# Reading a minibinder interface on an excinuclease

A phenylalanine on a loop is the most distinctive residue of this site, and side chains from both helices of the binder gather around it. The target is an excinuclease, possibly a single domain of it, and the binder is an 84-residue minibinder. All structures and binding changes described here are computational predictions, and none has been checked by experiment.

Target sequence: MLLKQQLTIAVLCLGAMGAAQAADNVHNLDFKSAVERAVADGTLDGSVKFYLNGTKSGGKVIQPGIVTNKKTNGFGKSAENACDWVLRSALIQLQNAAKAKGANAVTNIVSYYKSNETKSTTTYECHKGTAVAGVALKGDIVKF

Starting binder: NLLLLKLLILLLHFIYIFQQIQNDLKDFEEFIIDRAKGNGGNSEADGGQSYEEQMKEFIEMRESIYKDFLKYMIKQTIIVIKNN

Predicted structure:
């Protein structure tokens, strides 16, 4: 049965390629422009400033090492679009945490995806699979 | 019979995508559960977001993904039928 054999082979091939395609795609995207867009459209109120690792020194550390890990629906969306949305979610959580402690900045921000620190002075790390985009950040709540 | 083959290939494609959706969702759900176990339910380490809030966001995201996937499946099926 040639057709039955072709269908069996097709199913096995799709399954094998599917397993290989399950890995997250890593995207390094500009952090400053993403924060600026979020402030400009009112997603962030501007009361809390965000600084990647190595870009701002000083201030009183109120809480070191705060973590946020956010995911969003990325199905049918580009990585750039989905990652922009999920970064905003992570920044809102950091903004709220900083405000609750009377602080005005989050500094030394690093990527913290699956507890792995990745440092950048310009980009944030976003992981996008087929349906889910994710950003995890770790930083210090600081008052200047 | 060409239509039936195209519809079978489309079904296999949908099964593959659904498996990827389930894998993505499982990874996130396990992360939320593991963080809750690791911090004893203390939300301060998670930026002030409780376990219950994280699970609510997860459920809402899951529903949104399933809705979009259903829309995608309907659209692709209509395209295949119309092109035959």
């Amino acid at each position: 049965m040639l057709l039955k054999q072709q269908l069996t082979i097709a199913v096995l091939c799709l399954g094998a390629m599917g397993a290989a395609q399950a890995a997250d795609n890593v995207h390094n995207l500009d952090f400053k422009s993403a924060v600026e867009r979020a402030v400009a459209d009112g997603t962030l109120d501007g009361s809390v400033k965000f600084y990647l690792n190595g870009t701002k020194s000083g201030g009183k550390v109120i809480q070191p090492g705060i973590v946020t890990n956010k995911k969003t629906n990325g199905f049918g969306k580009s990585a750039e679009n989905a990652c922009d949305w999920v970064l905003r979610s992570a920044l809102i959580q950091l903004q709220n945490a900083a405000k609750a402690k009377g602080a005005n900045a989050v500094t030394n921000i690093v990527s913290y995806y699956k507890s792995n620190e990745t440092k950048s002075t310009t980009t944030y790390e976003c992981h996008k699979g087929t349906a889910v985009a994710g950003v995890a950040l770790k930083g210090d709540i600081v008052k200047f | 019979n060409l239509l039936l083959l195209k519809l079978l290939i489309l079904l296999l494609h949908f099964i593959y995508i659904f498996q990827q959706i389930q894998n993505d969702l499982k990874d996130f759900e396990e992360f939320i559960i593991d963080r809750a176990k690791g911090n004893g339910g203390n939300s301060e380490a998670d930026g002030g977001q409780s376990y219950e809030e994280q699970m609510k966001e997860f459920i809402e995201m899951r529903e949104s993904i399933y809705k979009d996937f259903l829309k995608y499946m309907i659209k692709q099926t209509i395209i295949v039928i119309k092109n035959n």

Binder helix 1 runs past target F75, T130 to V132, K71 and N69. A connecting loop reaches target Q93 and K101, and helix 2 returns along target K70 to N73 and back to F75. Each variant is made from and compared with the reference, meaning the best design so far, which at first is the starting binder.

## 1. I21R

I21R is predicted to bind far more weakly, so the reference stands. In helix 1, I21 rests against target F75 and A131. Arginine reaches the same residues, but it brings a charged group to a nonpolar patch. The likely cost is shielding that charge from water without an acidic partner to compensate.

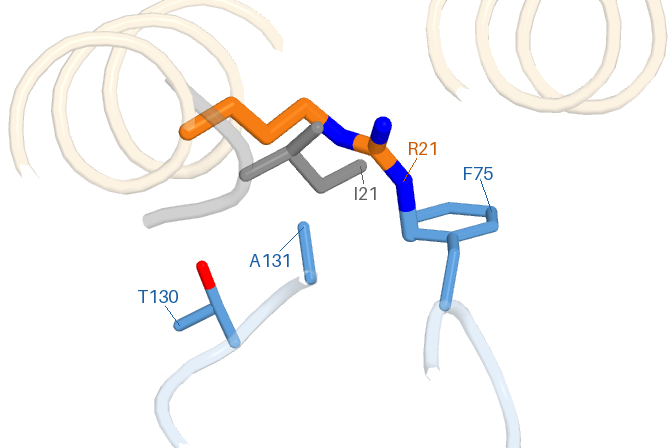
I21R beside target F75, T130 and A131, with the old side chain in gray, the new one in orange and target residues in blue. Here and below, any dashes link polar atoms that lie close in one sampled model; the text counts only contacts that most of the models share.

## 2. Q20Y

Q20Y underperforms in silico and is set aside. The glutamine, also in helix 1, lies against target T130, whereas tyrosine meets target A22 instead. The rigid ring may fit poorly beside the T130 loop, and its new contact apparently does not repay the loss.

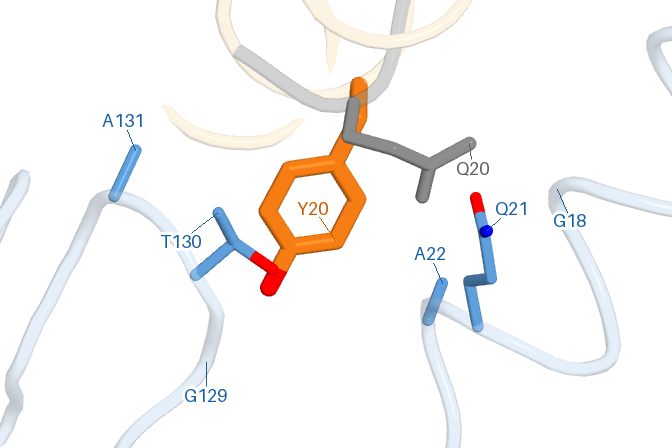
Q20Y with target residues including Q21, A22 and T130.

## 3. Y16S+I65R

Predicted affinity is lower for Y16S+I65R, and neither mutation is kept. In helix 1, Y16 touches target M17 and G18 and hydrogen-bonds to Q21, which the small serine only grazes.

In helix 2, I65 sits against target N73 and A131. Arginine forms hydrogen bonds there, but binder S64 loses its backbone bond to N73, and binder M61 loses contact with target T72. The missing ring, crowding by arginine, or both could be responsible.

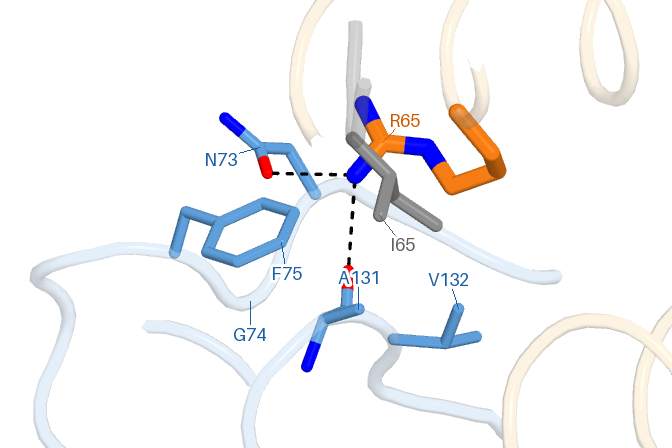
I65R among target N73, G74, F75, A131 and V132.

## 4. Y72A

Y72A leaves predicted binding about the same, and the reference keeps its tyrosine. This helix 2 position touches target F75 with either side chain. The aromatic ring therefore seems dispensable here: a large residue at an interface does not necessarily contribute much.

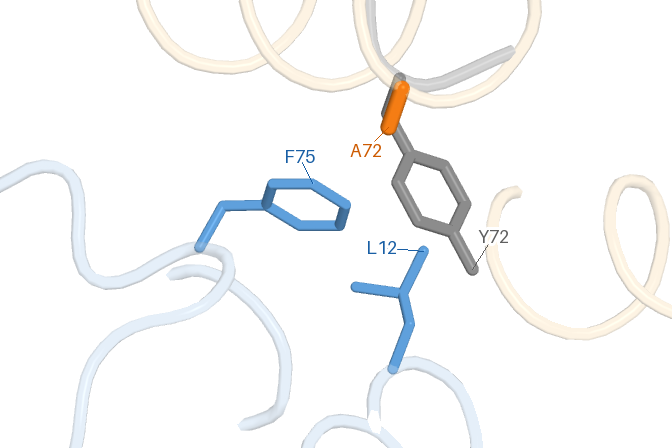
Y72A near target L12 and F75, with the old binder overlaid on the new pose.

## 5. F31Q

F31Q is predicted to bind far more tightly and becomes the reference. In helix 1, the phenylalanine simply leans on target N69. Glutamine hydrogen-bonds to target N69, K71 and Y113 and lies against K114. Elsewhere, binder D24 gains contact with target G129, and binder R35 with target V67.

An amide can both donate and accept hydrogen bonds, which suits these polar neighbors. The slimmer, more flexible chain may also fit better than a ring, and this comparison cannot separate shape from polarity.

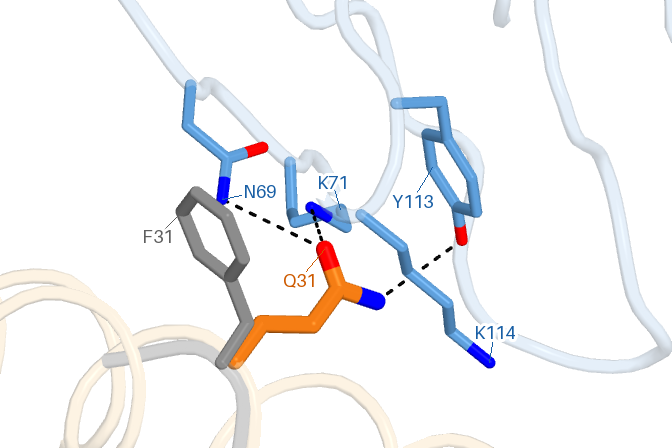
F31Q with target N69, K71, Y113 and K114.

## 6. F28Q+D46Y

F28Q+D46Y performs much like the reference in silico and is not adopted. In helix 1, Q28 preserves the phenylalanine's contact with target K71, adds hydrogen bonds to K71 and Y113, and touches V132. In the binder loop, Y46 retains the backbone bond to target Q93 and adds contact with V67.

The extra contacts bring no evident gain. New hydrogen bonds may merely replace bonds to water, or the two mutations may offset each other.

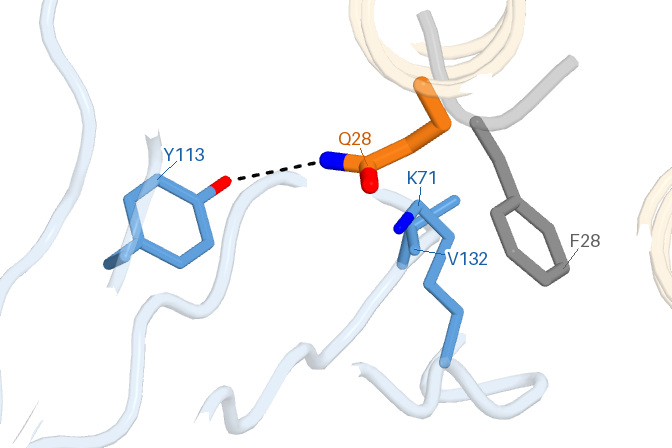
F28Q beside target K71, Y113 and V132.

## 7. I65N+Y72V

Together, I65N+Y72V are predicted to weaken binding, so both helix 2 mutations are dropped. N65 still touches target A131 but gives up isoleucine's contact with N73, and binder S64 again loses its backbone bond to that residue. V72 stays against target F75, as tyrosine does.

Since alanine is tolerated at position 72, suspicion falls on I65N. That remains an inference, because the mutation is not tested alone.

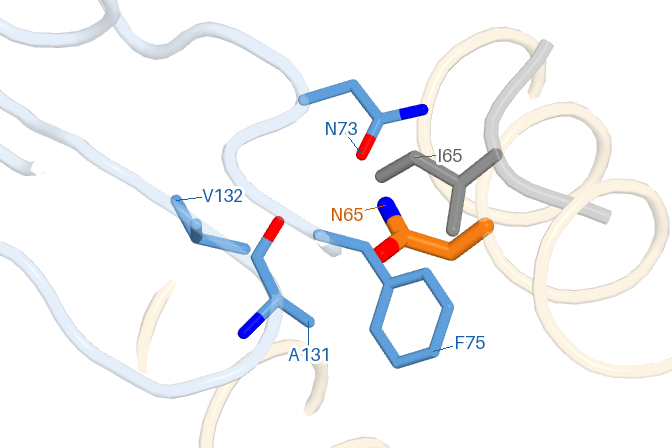
I65N with target N73, F75, A131 and V132.

## 8. D24L+Q31D

The D24L+Q31D variant is predicted to bind more weakly and is not carried forward. In helix 1, D24 hydrogen-bonds to the backbone of target T130, A131 and V132, a natural role for a carboxylate. Leucine's side chain cannot do this and keeps only a contact with V132.

Meanwhile, the shorter D31 loses glutamine's hydrogen bonds and scarcely reaches target N69 and K71. Both positions give up interactions, so the decline cannot be assigned to either.

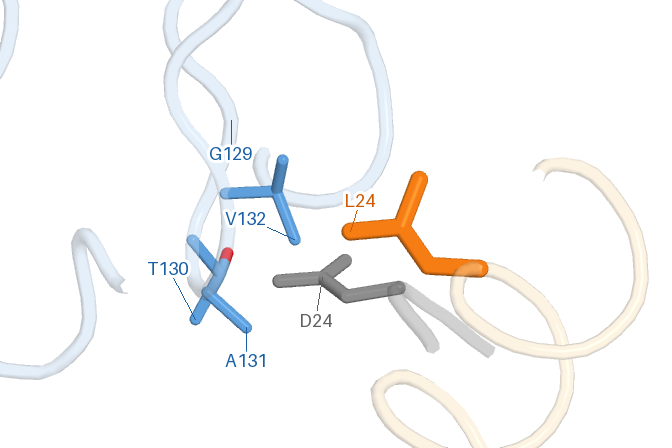
D24L beside target G129, T130, A131 and V132.

## 9. A45E

Predicted affinity is essentially unchanged by A45E, and alanine stays. This loop residue pairs with target V67 through a hydrogen bond between their backbones. Glutamate makes the same bond, which probably explains why the exchange matters so little.

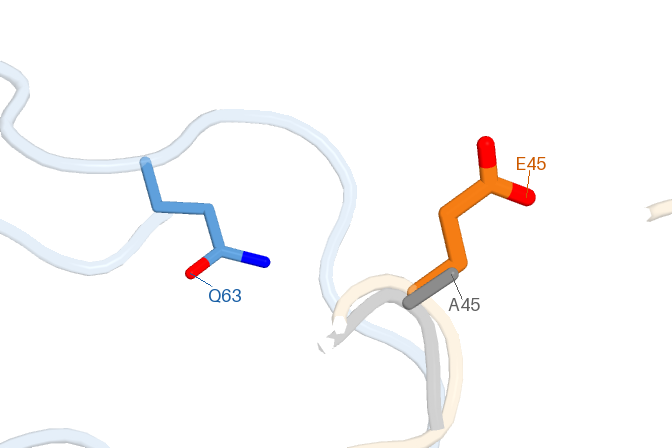
A45E near target Q63.

## 10. Q31W

Q31W underperforms the reference in silico, so glutamine remains. Tryptophan spreads across target N69, Y113, K114 and A136, but the hydrogen bonds to N69, K71 and Y113 disappear. With phenylalanine also faring worse than glutamine, the position seems ill suited to bulky aromatic rings, despite the surface they can cover.

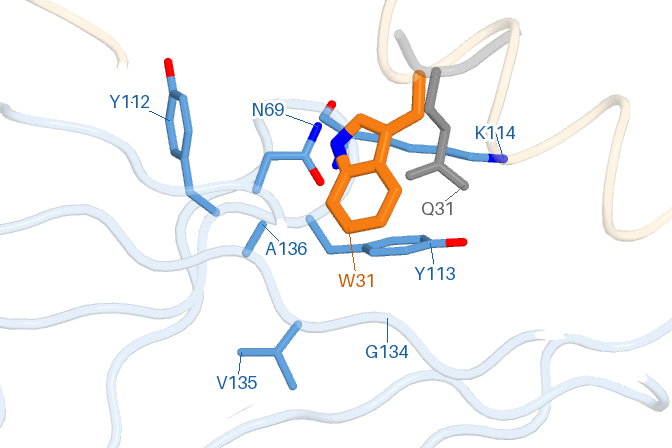
Q31W with target residues including N69, Y113, K114 and A136.

## 11. D24A+E44Y

D24A+E44Y has little net effect on predicted binding, and the reference is unchanged. A24 loses aspartate's bonds to the target backbone and touches only V132. In the loop, Y44 gives up glutamate's contacts with target Q63 and its salt bridge to K101, finding no lasting partner.

Binder D46, however, gains hydrogen bonds to target T68 and the N69 backbone, while binder D27 and Q31 lose their hold on target K114. The loop's new bonds might offset the losses, or one mutation might mask the other. The contacts do not settle which.

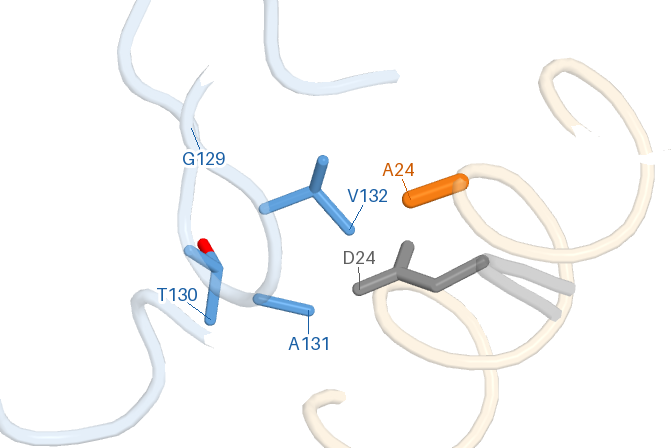
D24A with target G129, T130, A131 and V132.

## 12. E44Q

E44Q is predicted to strengthen binding and joins F31Q in the new reference. Glutamate's salt bridge to target K101 and contacts with Q63 are gone, and the neutral glutamine has no persistent target contact in this model. Elsewhere, binder Y16 gains a hydrogen bond to the backbone of target G18, and binder R35 shifts from target V67 toward N69 and the like-charged K71.

These changes do not readily explain the gain. Exposed salt bridges often contribute little, and the loop may simply sit better without this charge.

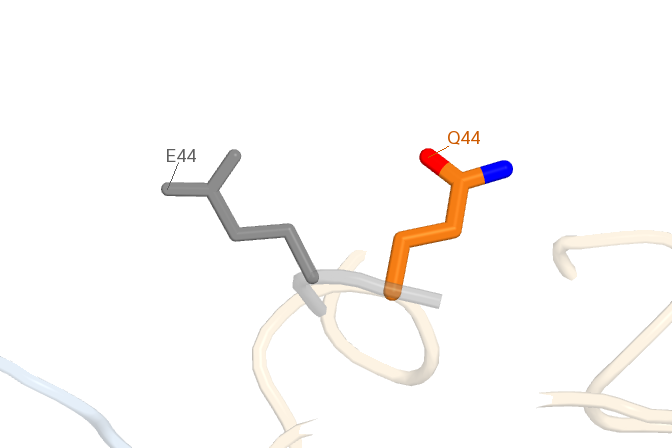
E44Q with the old binder overlaid on the new pose and no target residue near enough to draw.

## 13. F69E

With F69E, predicted affinity is lower, and phenylalanine is retained. Both side chains reach from helix 2 to target F75, but glutamate replaces an aromatic partner with a charged one. As with I21R, the likely lesson is that the surroundings of F75 favor nonpolar company.

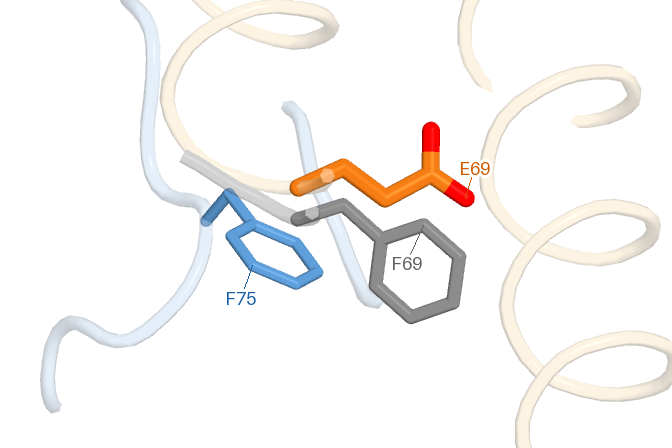
F69E beside target F75.

## 14. L12Q+D24E

L12Q+D24E roughly matches the reference in silico and is not kept. In helix 1, L12 touches target L7 in the current model, while glutamine makes no sustained contact. E24 preserves aspartate's hydrogen bonds to the backbone of target T130, A131 and V132 and also rests against T130. The simplest reading is that either acid serves at position 24 and that the L12 contact matters little.

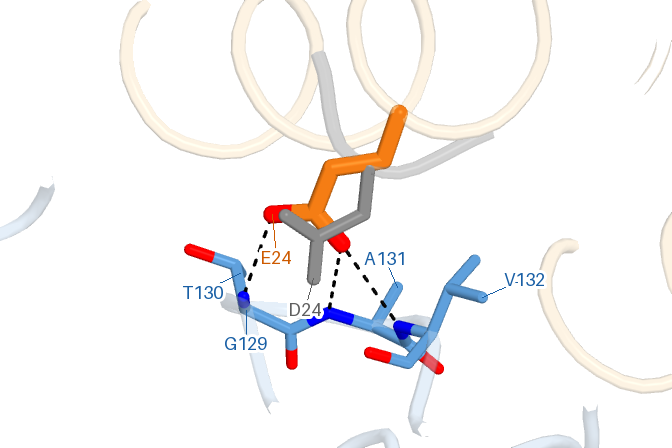
D24E alongside target G129, T130, A131 and V132.

## 15. F28A+G38E

F28A+G38E outperforms the reference in silico, and both helix 1 mutations are carried forward. A28 still touches target K71 without the ring. Where glycine has no regular partner, E38 hydrogen-bonds to target Y112 and S115 and lies against Y112. Binder Q31 also settles against target K71 and Y113, and binder R35 moves away from the positive K71 and back to V67.

The added reach of E38 is an appealing explanation, but the room freed at position 28 could also help. Neither mutation is tested alone.

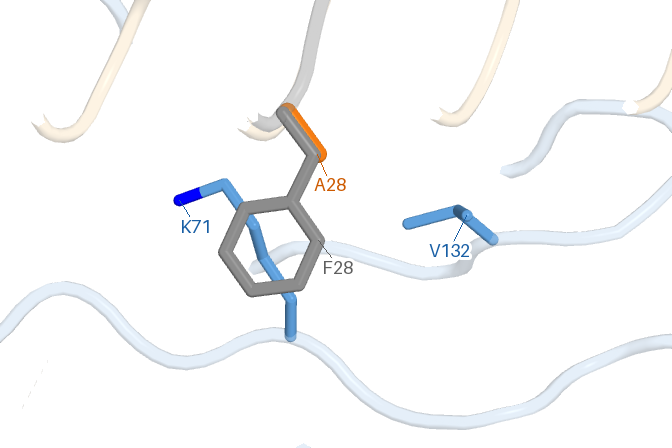
F28A with target K71 and V132.

## 16. Q31M

Q31M is predicted to bind about as tightly as the reference, which keeps glutamine. Methionine lies against the same target residues, K71, Y113 and K114, without the hydrogen bond to Y113. This refines the reading of F31Q: at least in this background, a flexible, uncharged chain of suitable length seems to matter more than hydrogen bonding.

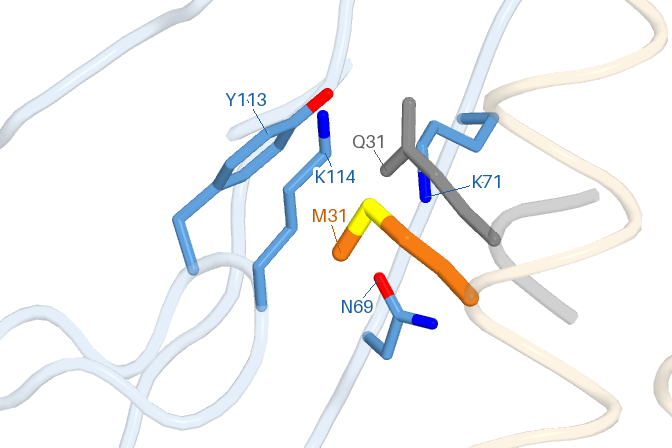
Q31M among target N69, K71, Y113 and K114.

## 17. L25I

L25I makes no appreciable difference to predicted affinity and is not adopted. Leucine and isoleucine at this helix 1 position both just brush target V132. A conservative exchange at the margin of the interface would be expected to do little.

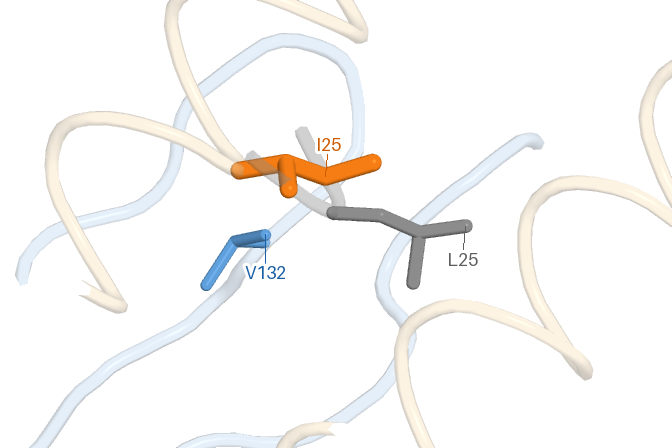
L25I near target V132.

## 18. Q49M

Predicted binding holds roughly steady with Q49M, so the reference stays. The loop glutamine hydrogen-bonds to target K70, whereas methionine rests against target Q93. Binder G47 also loses its backbone bond to Q93. These interactions may be minor, or the exchange may be about even.

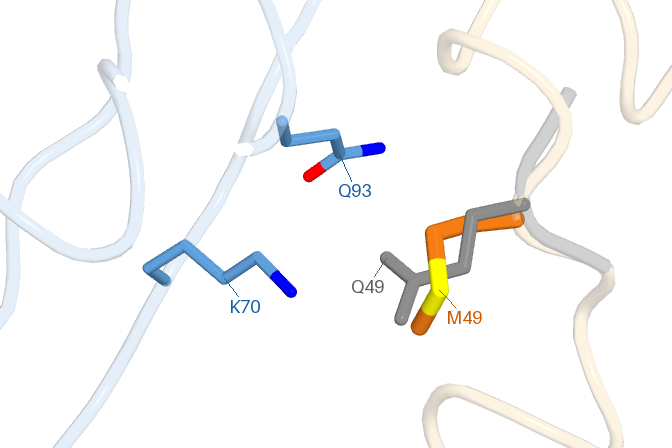
Q49M with target K70 and Q93.

## The final design and what the target favors

The best design overall is variant 15, which carries F28A+F31Q+G38E+E44Q. It is predicted to bind far more tightly than the starting binder, and its interface is modelled with confidence.

Final binder: NLLLLKLLILLLHFIYIFQQIQNDLKDAEEQIIDRAKENGGNSQADGGQSYEEQMKEFIEMRESIYKDFLKYMIKQTIIVIKNN

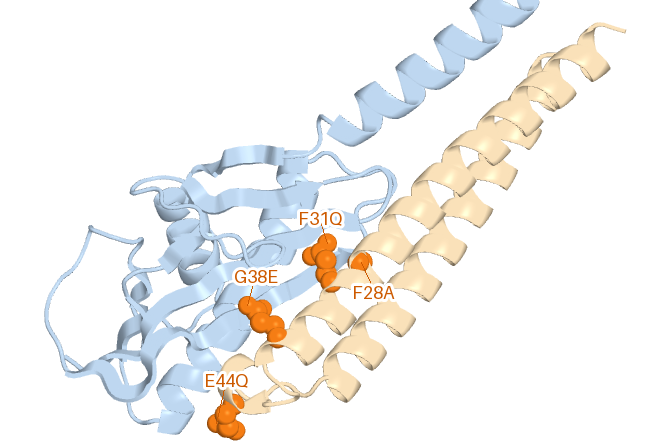
The final complex, with the target in pale blue, the binder in pale orange and side chains that differ from the start as orange spheres.

Around target F75 and A131, the predictions favor nonpolar binder side chains. I21 and F69 have the clearest support, since a charge at either position lowers predicted affinity, sharply so for I21R. I65 probably belongs with them, though its evidence comes from paired mutations, while position 72 can be small. Binder M61, S64 and D68 meet target N73, and binder E57 pairs with target K70, but these positions are untested.

Near target K71, Y113 and K114, the predictions favor a flexible, neutral glutamine or methionine at binder position 31. They also favor the combination of a small residue at 28 and a glutamate at 38 that reaches target Y112 and S115. Glutamine is preferred over tyrosine at binder position 20 and over glutamate at 44. Either acid at binder position 24 can engage the target backbone from T130 to V132, although the alanine variant leaves its necessity in doubt.

The changes to avoid, on these predictions, are charges at binder positions 21 and 69, bulky rings at 20 and 31, and probably polar replacements at 65. Additional contacts alone are a poor guide, and a side chain whose shape and chemistry suit its neighbors appears to matter more.